Interviewer: The target is the BON domain-containing protein from a Chloroflexota bacterium.

Target sequence: MGAAEFYEIKLVGNLDPNWSEWFDKMYLTNEENNITVLRGQVKDQAALHSIFVKIHDLNLTILSVIRLEQNKAEE

Starting minibinder sequence: MEEEEEEEEEEEESEEEEVRQIKEMIRFGKELLQDFKENPSEKLGKIMIWFIDSVAEIIENASPKGMPSLKEQVKELKKEFKKAIKKLLS

Structure prediction before any mutation:
Amino acid sequence: MGAAEFYEIKLVGNLDPNWSEWFDKMYLTNEENNITVLRGQVKDQAALHSIFVKIHDLNLTILSVIRLEQNKAEE
Amino acid sequence: MEEEEEEEEEEEESEEEEVRQIKEMIRFGKELLQDFKENPSEKLGKIMIWFIDSVAEIIENASPKGMPSLKEQVKELKKEFKKAIKKLLS
Repeated sequence: MGAAEFYEIKLVGNLDPNWSEWFDKMYLTNEENNITVLRGQVKDQAALHSIFVKIHDLNLTILSVIRLEQNKAEE
Repeated sequence: MEEEEEEEEEEEESEEEEVRQIKEMIRFGKELLQDFKENPSEKLGKIMIWFIDSVAEIIENASPKGMPSLKEQVKELKKEFKKAIKKLLS
């Protein structure tokens, strides 16, 4: 299974930051223009699939999904 | 006198960022397909279709300029998703 990867997922809407526990402890922030951003490392593909299932079950709309290959670690 | 090249360059840079993000999402969709082939499940099949439909919607809402190739890639990937679902879950 692949190594842990850092993801940034942008969604339509504003979510209470307490939803971070629902999304496997990804950091949740709300941005302007009714956008929620989930950021965090996802340890494997099963965890990532779970995040997508949760987004789908809440009827949320994805704006973007970006996978960063440890670019922050290279700083 | 006309600075049309700079405005086109700025628009092209913004479109290149959107295209890059969409290409990453298509690549991610291909990874989902591979995961599905290794461990087929009805739930993952539904998630794959929902995901690729989401990418198609993002393309429609972003910028149509320079997007026909991406639309075709999404269409072909969705066909691959449906084939795999039918083959591996039937």

Designer: All structures and binding changes here are computed rather than measured, with each outcome reflecting how a structure prediction model scores the variant's interface.

Interviewer: What does R27Q+E31N do in the binder's first helix?

Designer: Binder R27 starts near the like charge of target R67, while binder E31 forms a salt bridge with that arginine. Predicted affinity falls, so the starting design remains the running best. The model cannot place this variant reliably. Neutral asparagine cannot keep the salt bridge, which may outweigh any relief from removing the positive charge, but the two effects are not separated.

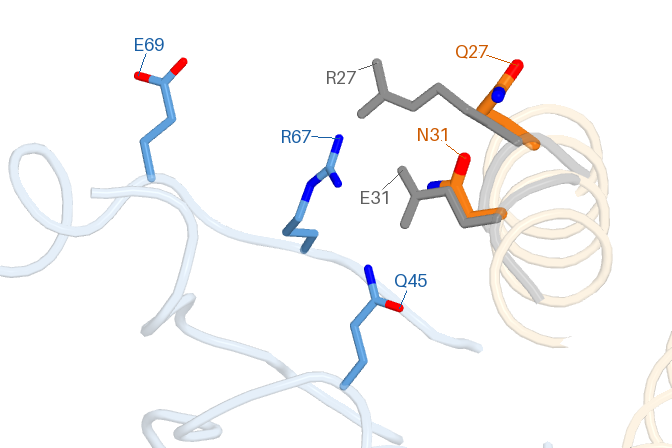
R27Q+E31N is shown near target Q45, R67 and E69, with old side chains in gray, new ones in orange and target residues in blue. These views use one predicted model apiece and draw its polar contacts as dashes; a bond that most other predictions lack is treated as absent in the text.

Interviewer: How about R27E+F81S?

Designer: Again the binder's R27 beside target R67 is replaced, along with F81 in helix 3, which has no lasting target contact. The variant is superior by the score and becomes the running best. Neither new residue touches the target consistently. Reversing the charge plausibly removes repulsion from target R67, although a contribution from F81S cannot be excluded.

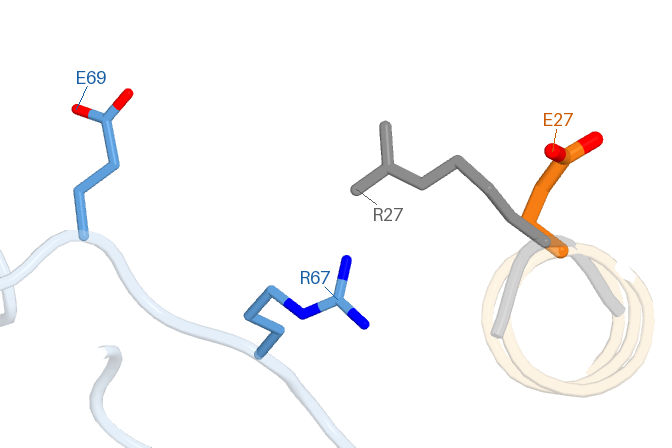
R27E is shown with target R67 and E69.

Interviewer: With both carried forward, what happens with L44S?

Designer: Binder L44, in helix 2, rests against target H49. The predicted effect is negative. Serine makes no stable contact, and binder M25, E31 and L32 lose their respective interactions with target S64, R67 and F52. The leucine's bulk may help seat the binder so that helix 1 also meets its partners.

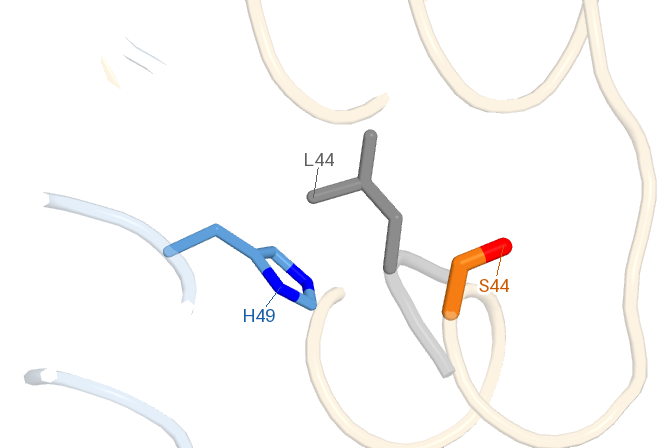
L44S appears beside target H49.

Interviewer: And K43M+W50I, in that same helix?

Designer: Binder K43 touches target V53, and binder W50 spreads across target F52, I55, H56 and I62. This variant underperforms badly in silico, with no dependable bound arrangement. Isoleucine probably cannot cover the surface that the broad tryptophan ring does, though K43M could share the blame.

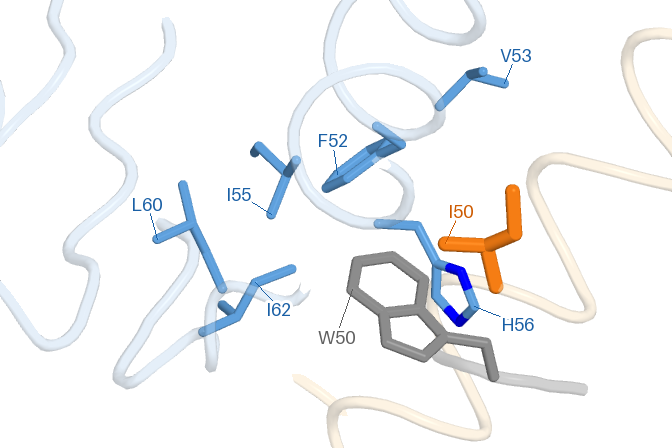
W50I is drawn among target F52, V53, I55, H56, L60 and I62.

Interviewer: What does adding a hydroxyl through F28Y do?

Designer: In the running best, F28 on helix 1 lies against target Y7, L48, F52 and R67. Predicted affinity falls sharply. Tyrosine keeps target Y7 and reaches V65 but loses the others, while binder E31 picks up target Q45. The hydroxyl likely fits poorly in this largely nonpolar site, displacing the ring from target L48 and F52.

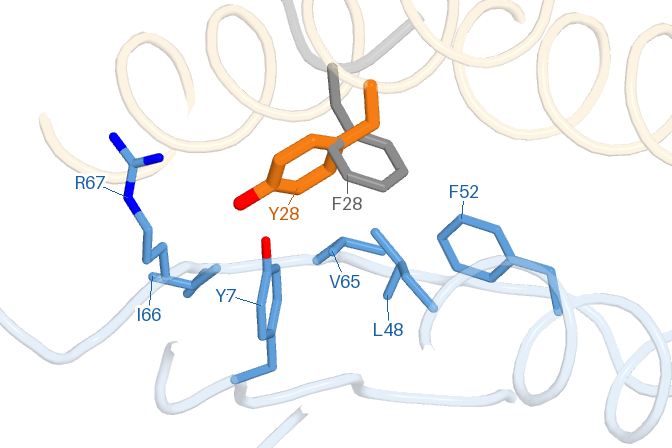
F28Y is shown with target Y7, L48, F52, V65, I66 and R67.

Interviewer: What about W50T alone?

Designer: This replaces the binder tryptophan covering target F52, I55, H56 and I62. The variant is far inferior by the score, and its position on the target is uncertain. Here the loss belongs to position 50 alone, suggesting that a small, partly polar side chain cannot stand in for the large aromatic surface.

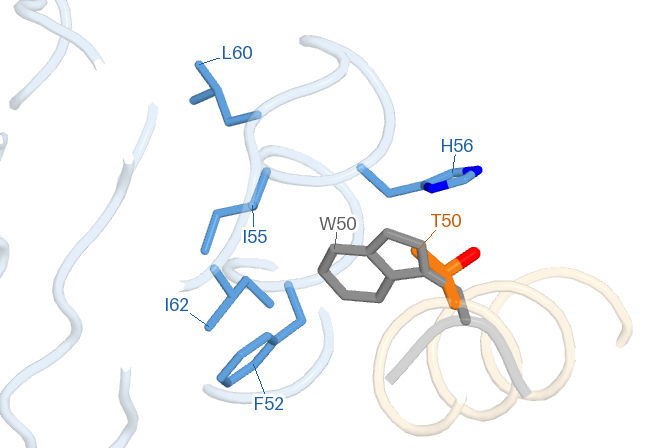
W50T appears with target F52, I55, H56, L60 and I62.

Interviewer: How does F28I fare?

Designer: The binder ring contacting target Y7, L48, F52 and R67 gives way to a branched aliphatic side chain. Predicted affinity rises, and F28I joins R27E+F81S in the running best. Isoleucine nestles against target F52, V65 and R67, and binder E24 gains a salt bridge to target R67. A compact nonpolar residue may let helix 1 settle more favorably than either aromatic ring allows.

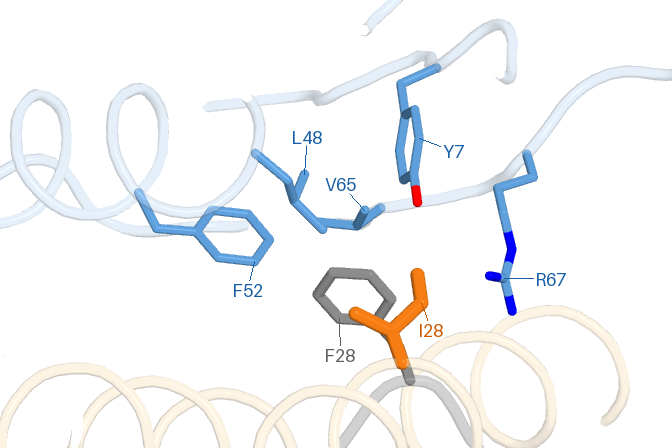
F28I is drawn with target Y7, L48, F52, V65 and R67.

Interviewer: What comes of E15L+E18R on that background?

Designer: Both glutamates sit earlier in binder helix 1, without persistent target contacts. Predicted affinity is essentially unchanged, so the running best stays. Leucine and arginine do not engage the target either, which probably explains why such different chemistry matters so little.

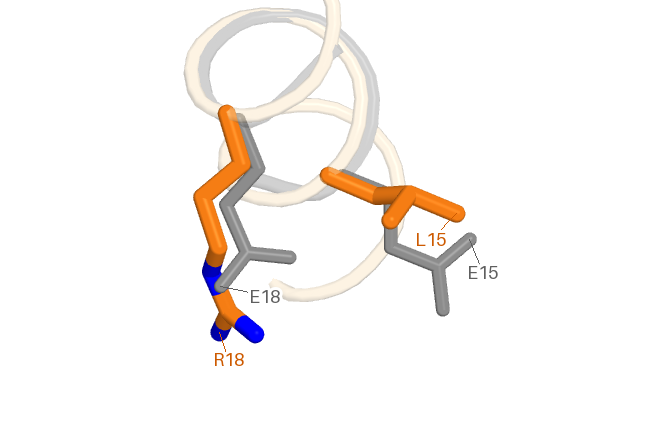
E15L+E18R is shown on the binder, with no target residue near enough to draw.

Interviewer: And M25F+F51E?

Designer: Binder M25, in helix 1, lies along target strand residues S64 and V65. Binder F51, in helix 2, meets target F52, I62 and V65. The predicted effect is strongly negative, and no trustworthy placement emerges. Burying a carboxylate against that hydrophobic patch is a likely cost, but the bulkier ring at binder position 25 might also interfere.

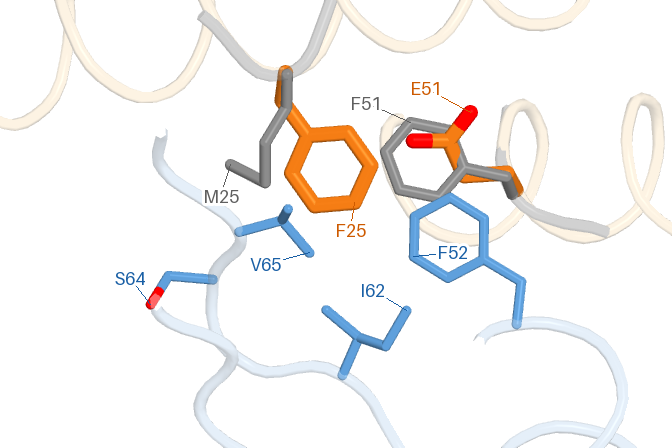
M25F+F51E is overlaid on the earlier design's pose, beside target F52, I62, S64 and V65.

Interviewer: What does Q21E+A56L change?

Designer: Binder Q21, in helix 1, touches target I66, whereas binder A56, in helix 2, has no regular target partner. The variant is about level by the score and is not kept. Glutamate still touches target I66, and leucine adds no contact, so the interface seems to gain nothing.

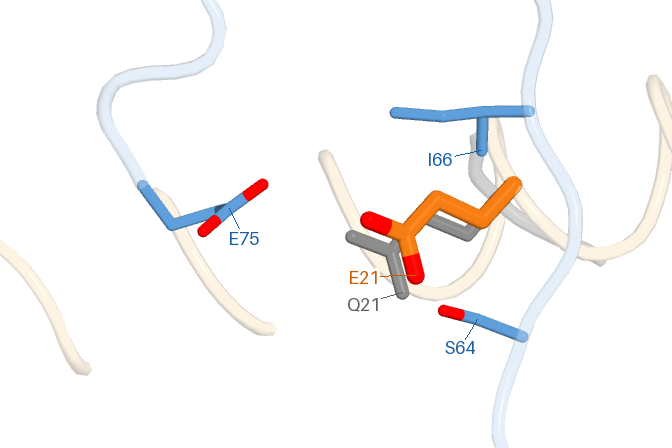
Q21E is shown near target S64, I66 and E75.

Interviewer: What if the pairing is E18R+Q21E?

Designer: Binder E18 is outside the interface, and binder Q21 leans on target I66. The predicted effect is neutral, and neither substitution is retained. Arginine finds no partner, while glutamate preserves the contact, presumably because it is shaped much like glutamine.

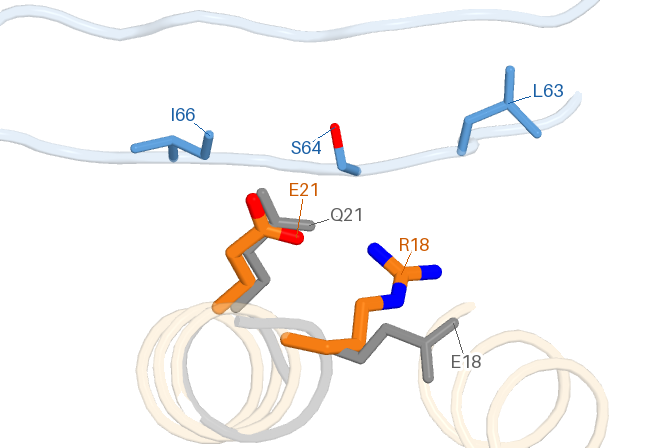
E18R+Q21E appears with target L63, S64 and I66.

Interviewer: How does the binder respond to I28N+I58E?

Designer: Its I28 contacts target F52, V65 and R67, and its I58, in helix 2, contacts target I62 and L63. Predicted affinity drops steeply, and the model finds no convincing way to dock the variant. Both substitutions put polar groups against mostly greasy surfaces, where shedding water is probably costly. Either or both could be responsible.

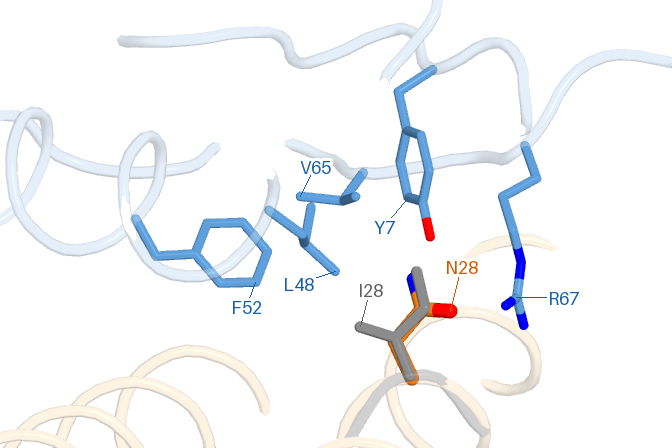
I28N is superimposed on the earlier design's pose, with target Y7, L48, F52, V65 and R67.

Interviewer: And Q21E by itself?

Designer: Only the binder glutamine against target I66 changes. The variant performs about the same in silico, so the running best keeps Q21. Glutamate holds that contact, and binder E24 gains a hydrogen bond to the backbone of target R67, without evident benefit. The site appears indifferent to amide versus acid.

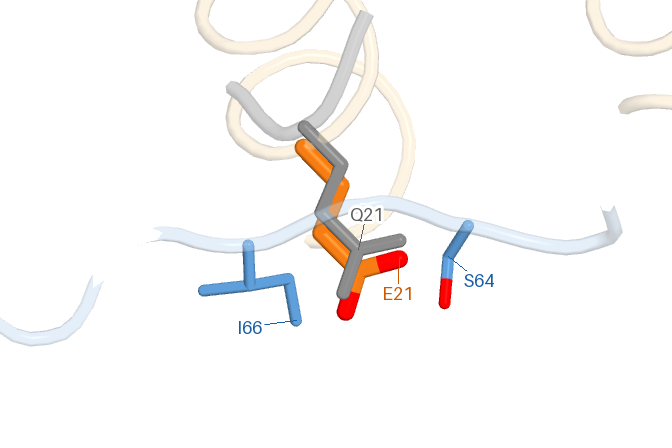
Q21E is drawn beside target S64 and I66.

Interviewer: What is the result of I28K+D35N?

Designer: Binder I28 sits against target F52, V65 and R67. Farther along helix 1, D35 touches and hydrogen bonds to target Q45 and H49. By the score, the variant is greatly inferior, and its binding geometry is unresolved. Lysine would bring a positive charge into a nonpolar site beside target R67, a plausible penalty. Asparagine may also alter the hydrogen bonds, so the cause is not isolated.

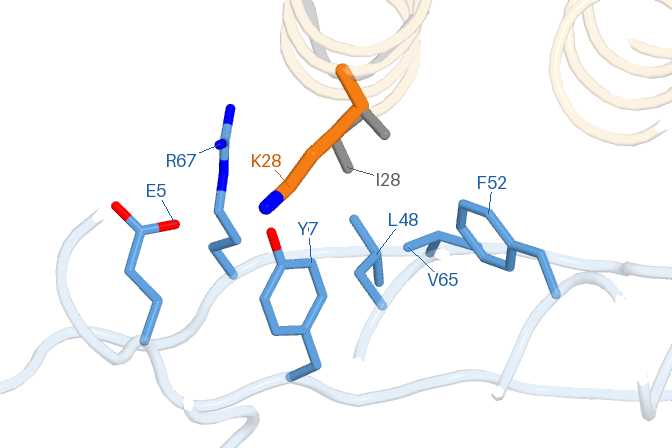
I28K is laid onto the earlier design's pose, near target E5, Y7, L48, F52, V65 and R67.

Interviewer: Where does E18R+E24S come out?

Designer: Binder E18 has no sustained contact, but binder E24 lies against target R67 and forms a salt bridge with it. Predicted affinity holds roughly steady, and the running best is unchanged. The new arginine stays clear of the target, and serine only grazes target R67. That bridge therefore looks dispensable, perhaps because binder E31 can pair with the same arginine.

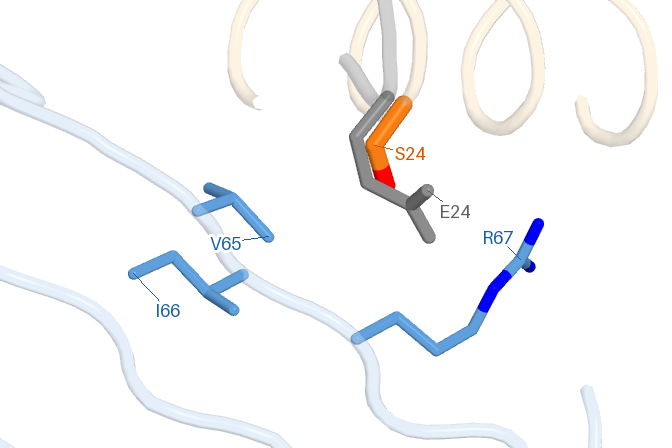
E24S is shown with target V65, I66 and R67.

Interviewer: What about A84V, in helix 3?

Designer: Binder A84 makes no consistent contact with the target. There is no appreciable predicted effect, and alanine stays. Valine also remains off the interface, so its extra bulk presumably has nothing on the target to act on.

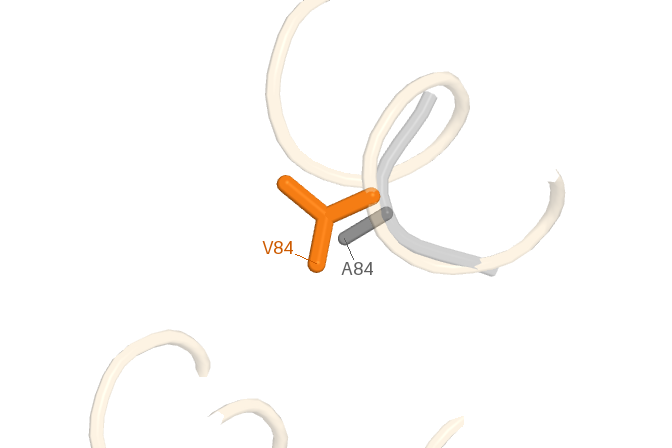
A84V is pictured with no target residue within drawing range.

Interviewer: How does I47Y+I58T compare with the running best?

Designer: On binder helix 2, I47 fits against target F52, V53 and H56, and I58 against target I62 and L63. The pair underperforms by a wide margin in silico, leaving no reliable pose to inspect. Tyrosine may crowd its site, and threonine may offer too little nonpolar surface, but their separate effects are unknown.

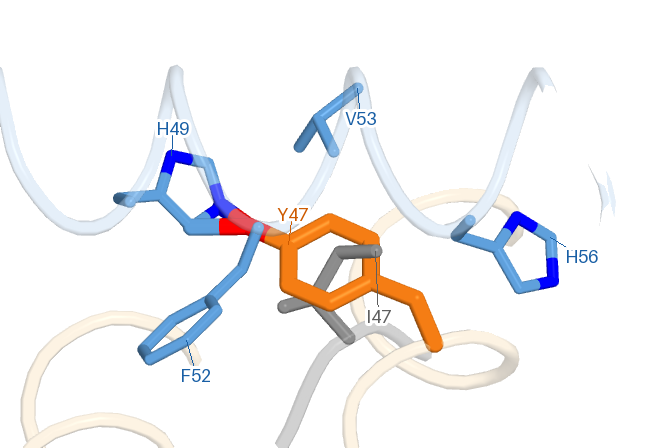
I47Y appears among target H49, F52, V53 and H56.

Interviewer: And M25H+E31R?

Designer: Binder M25 contacts target S64 and V65, while binder E31 pairs with target R67. The predicted effect is negative, so the variant is set aside. Histidine keeps the methionine's contacts and adds a hydrogen bond to the backbone of target V65. The new arginine forms a salt bridge with target E5 and touches target Q45, but sits near target R67. Binder Q21 also loses target I66. Repulsion and lost packing may outweigh the new bonds, though neither substitution can be singled out.

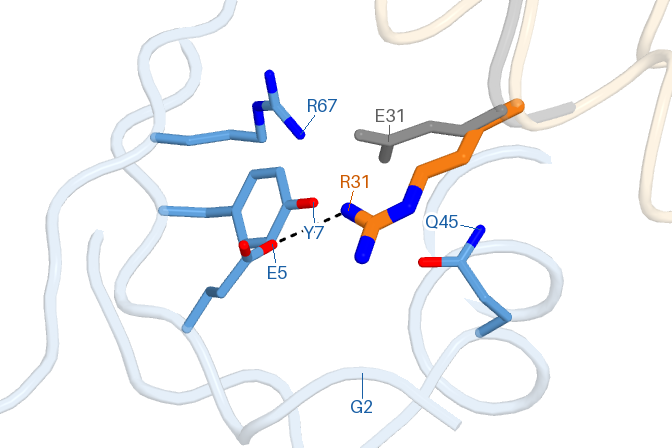
E31R is shown with target G2, E5, Y7, Q45 and R67.

Interviewer: Which design is best overall?

Designer: It is the one carrying R27E+F28I+F81S, which is far superior to the start by the score and has a confidently predicted interface.

Final sequence: MEEEEEEEEEEEESEEEEVRQIKEMIEIGKELLQDFKENPSEKLGKIMIWFIDSVAEIIENASPKGMPSLKEQVKELKKESKKAIKKLLS

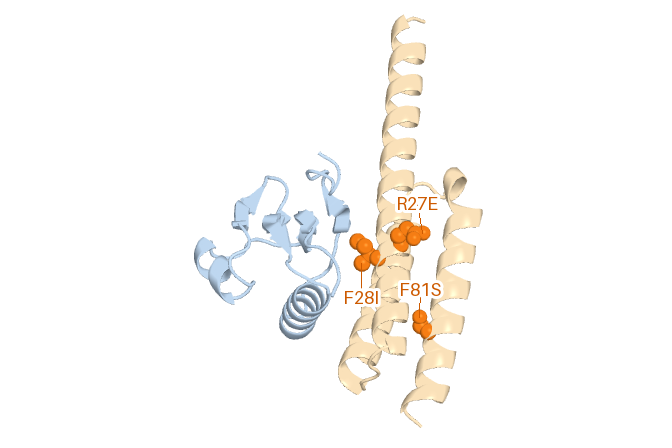
The whole final complex shows the target in pale blue and the binder in pale orange, with side chains that differ from the start as orange spheres.

Interviewer: What does this target want from a binder?

Designer: The predictions favor a hydrophobic face, built from two helices, that covers target F52 and its neighbors V53, I55, I62 and V65. The clearest evidence is for compact, nonpolar isoleucine at binder position 28, broad tryptophan at 50 and leucine at 44. Binder M25, L32, I47, F51 and I58 complete that face, though their support comes only from contacts or paired substitutions.

Around it, the predictions favor acidic binder residues near target R67, with E31 forming a salt bridge and glutamate replacing arginine at 27. They also keep binder D35 hydrogen bonded to target Q45 and H49. Binder positions 15, 18, 21, 24, 56 and 84 tolerate the substitutions tried without predicted gain.

The predictions argue against polar or charged groups in the hydrophobic face, tyrosine at binder position 28, small polar replacements at 44 or 50, and positive charge beside target R67. An extra hydrogen bond or salt bridge does not by itself promise higher predicted affinity.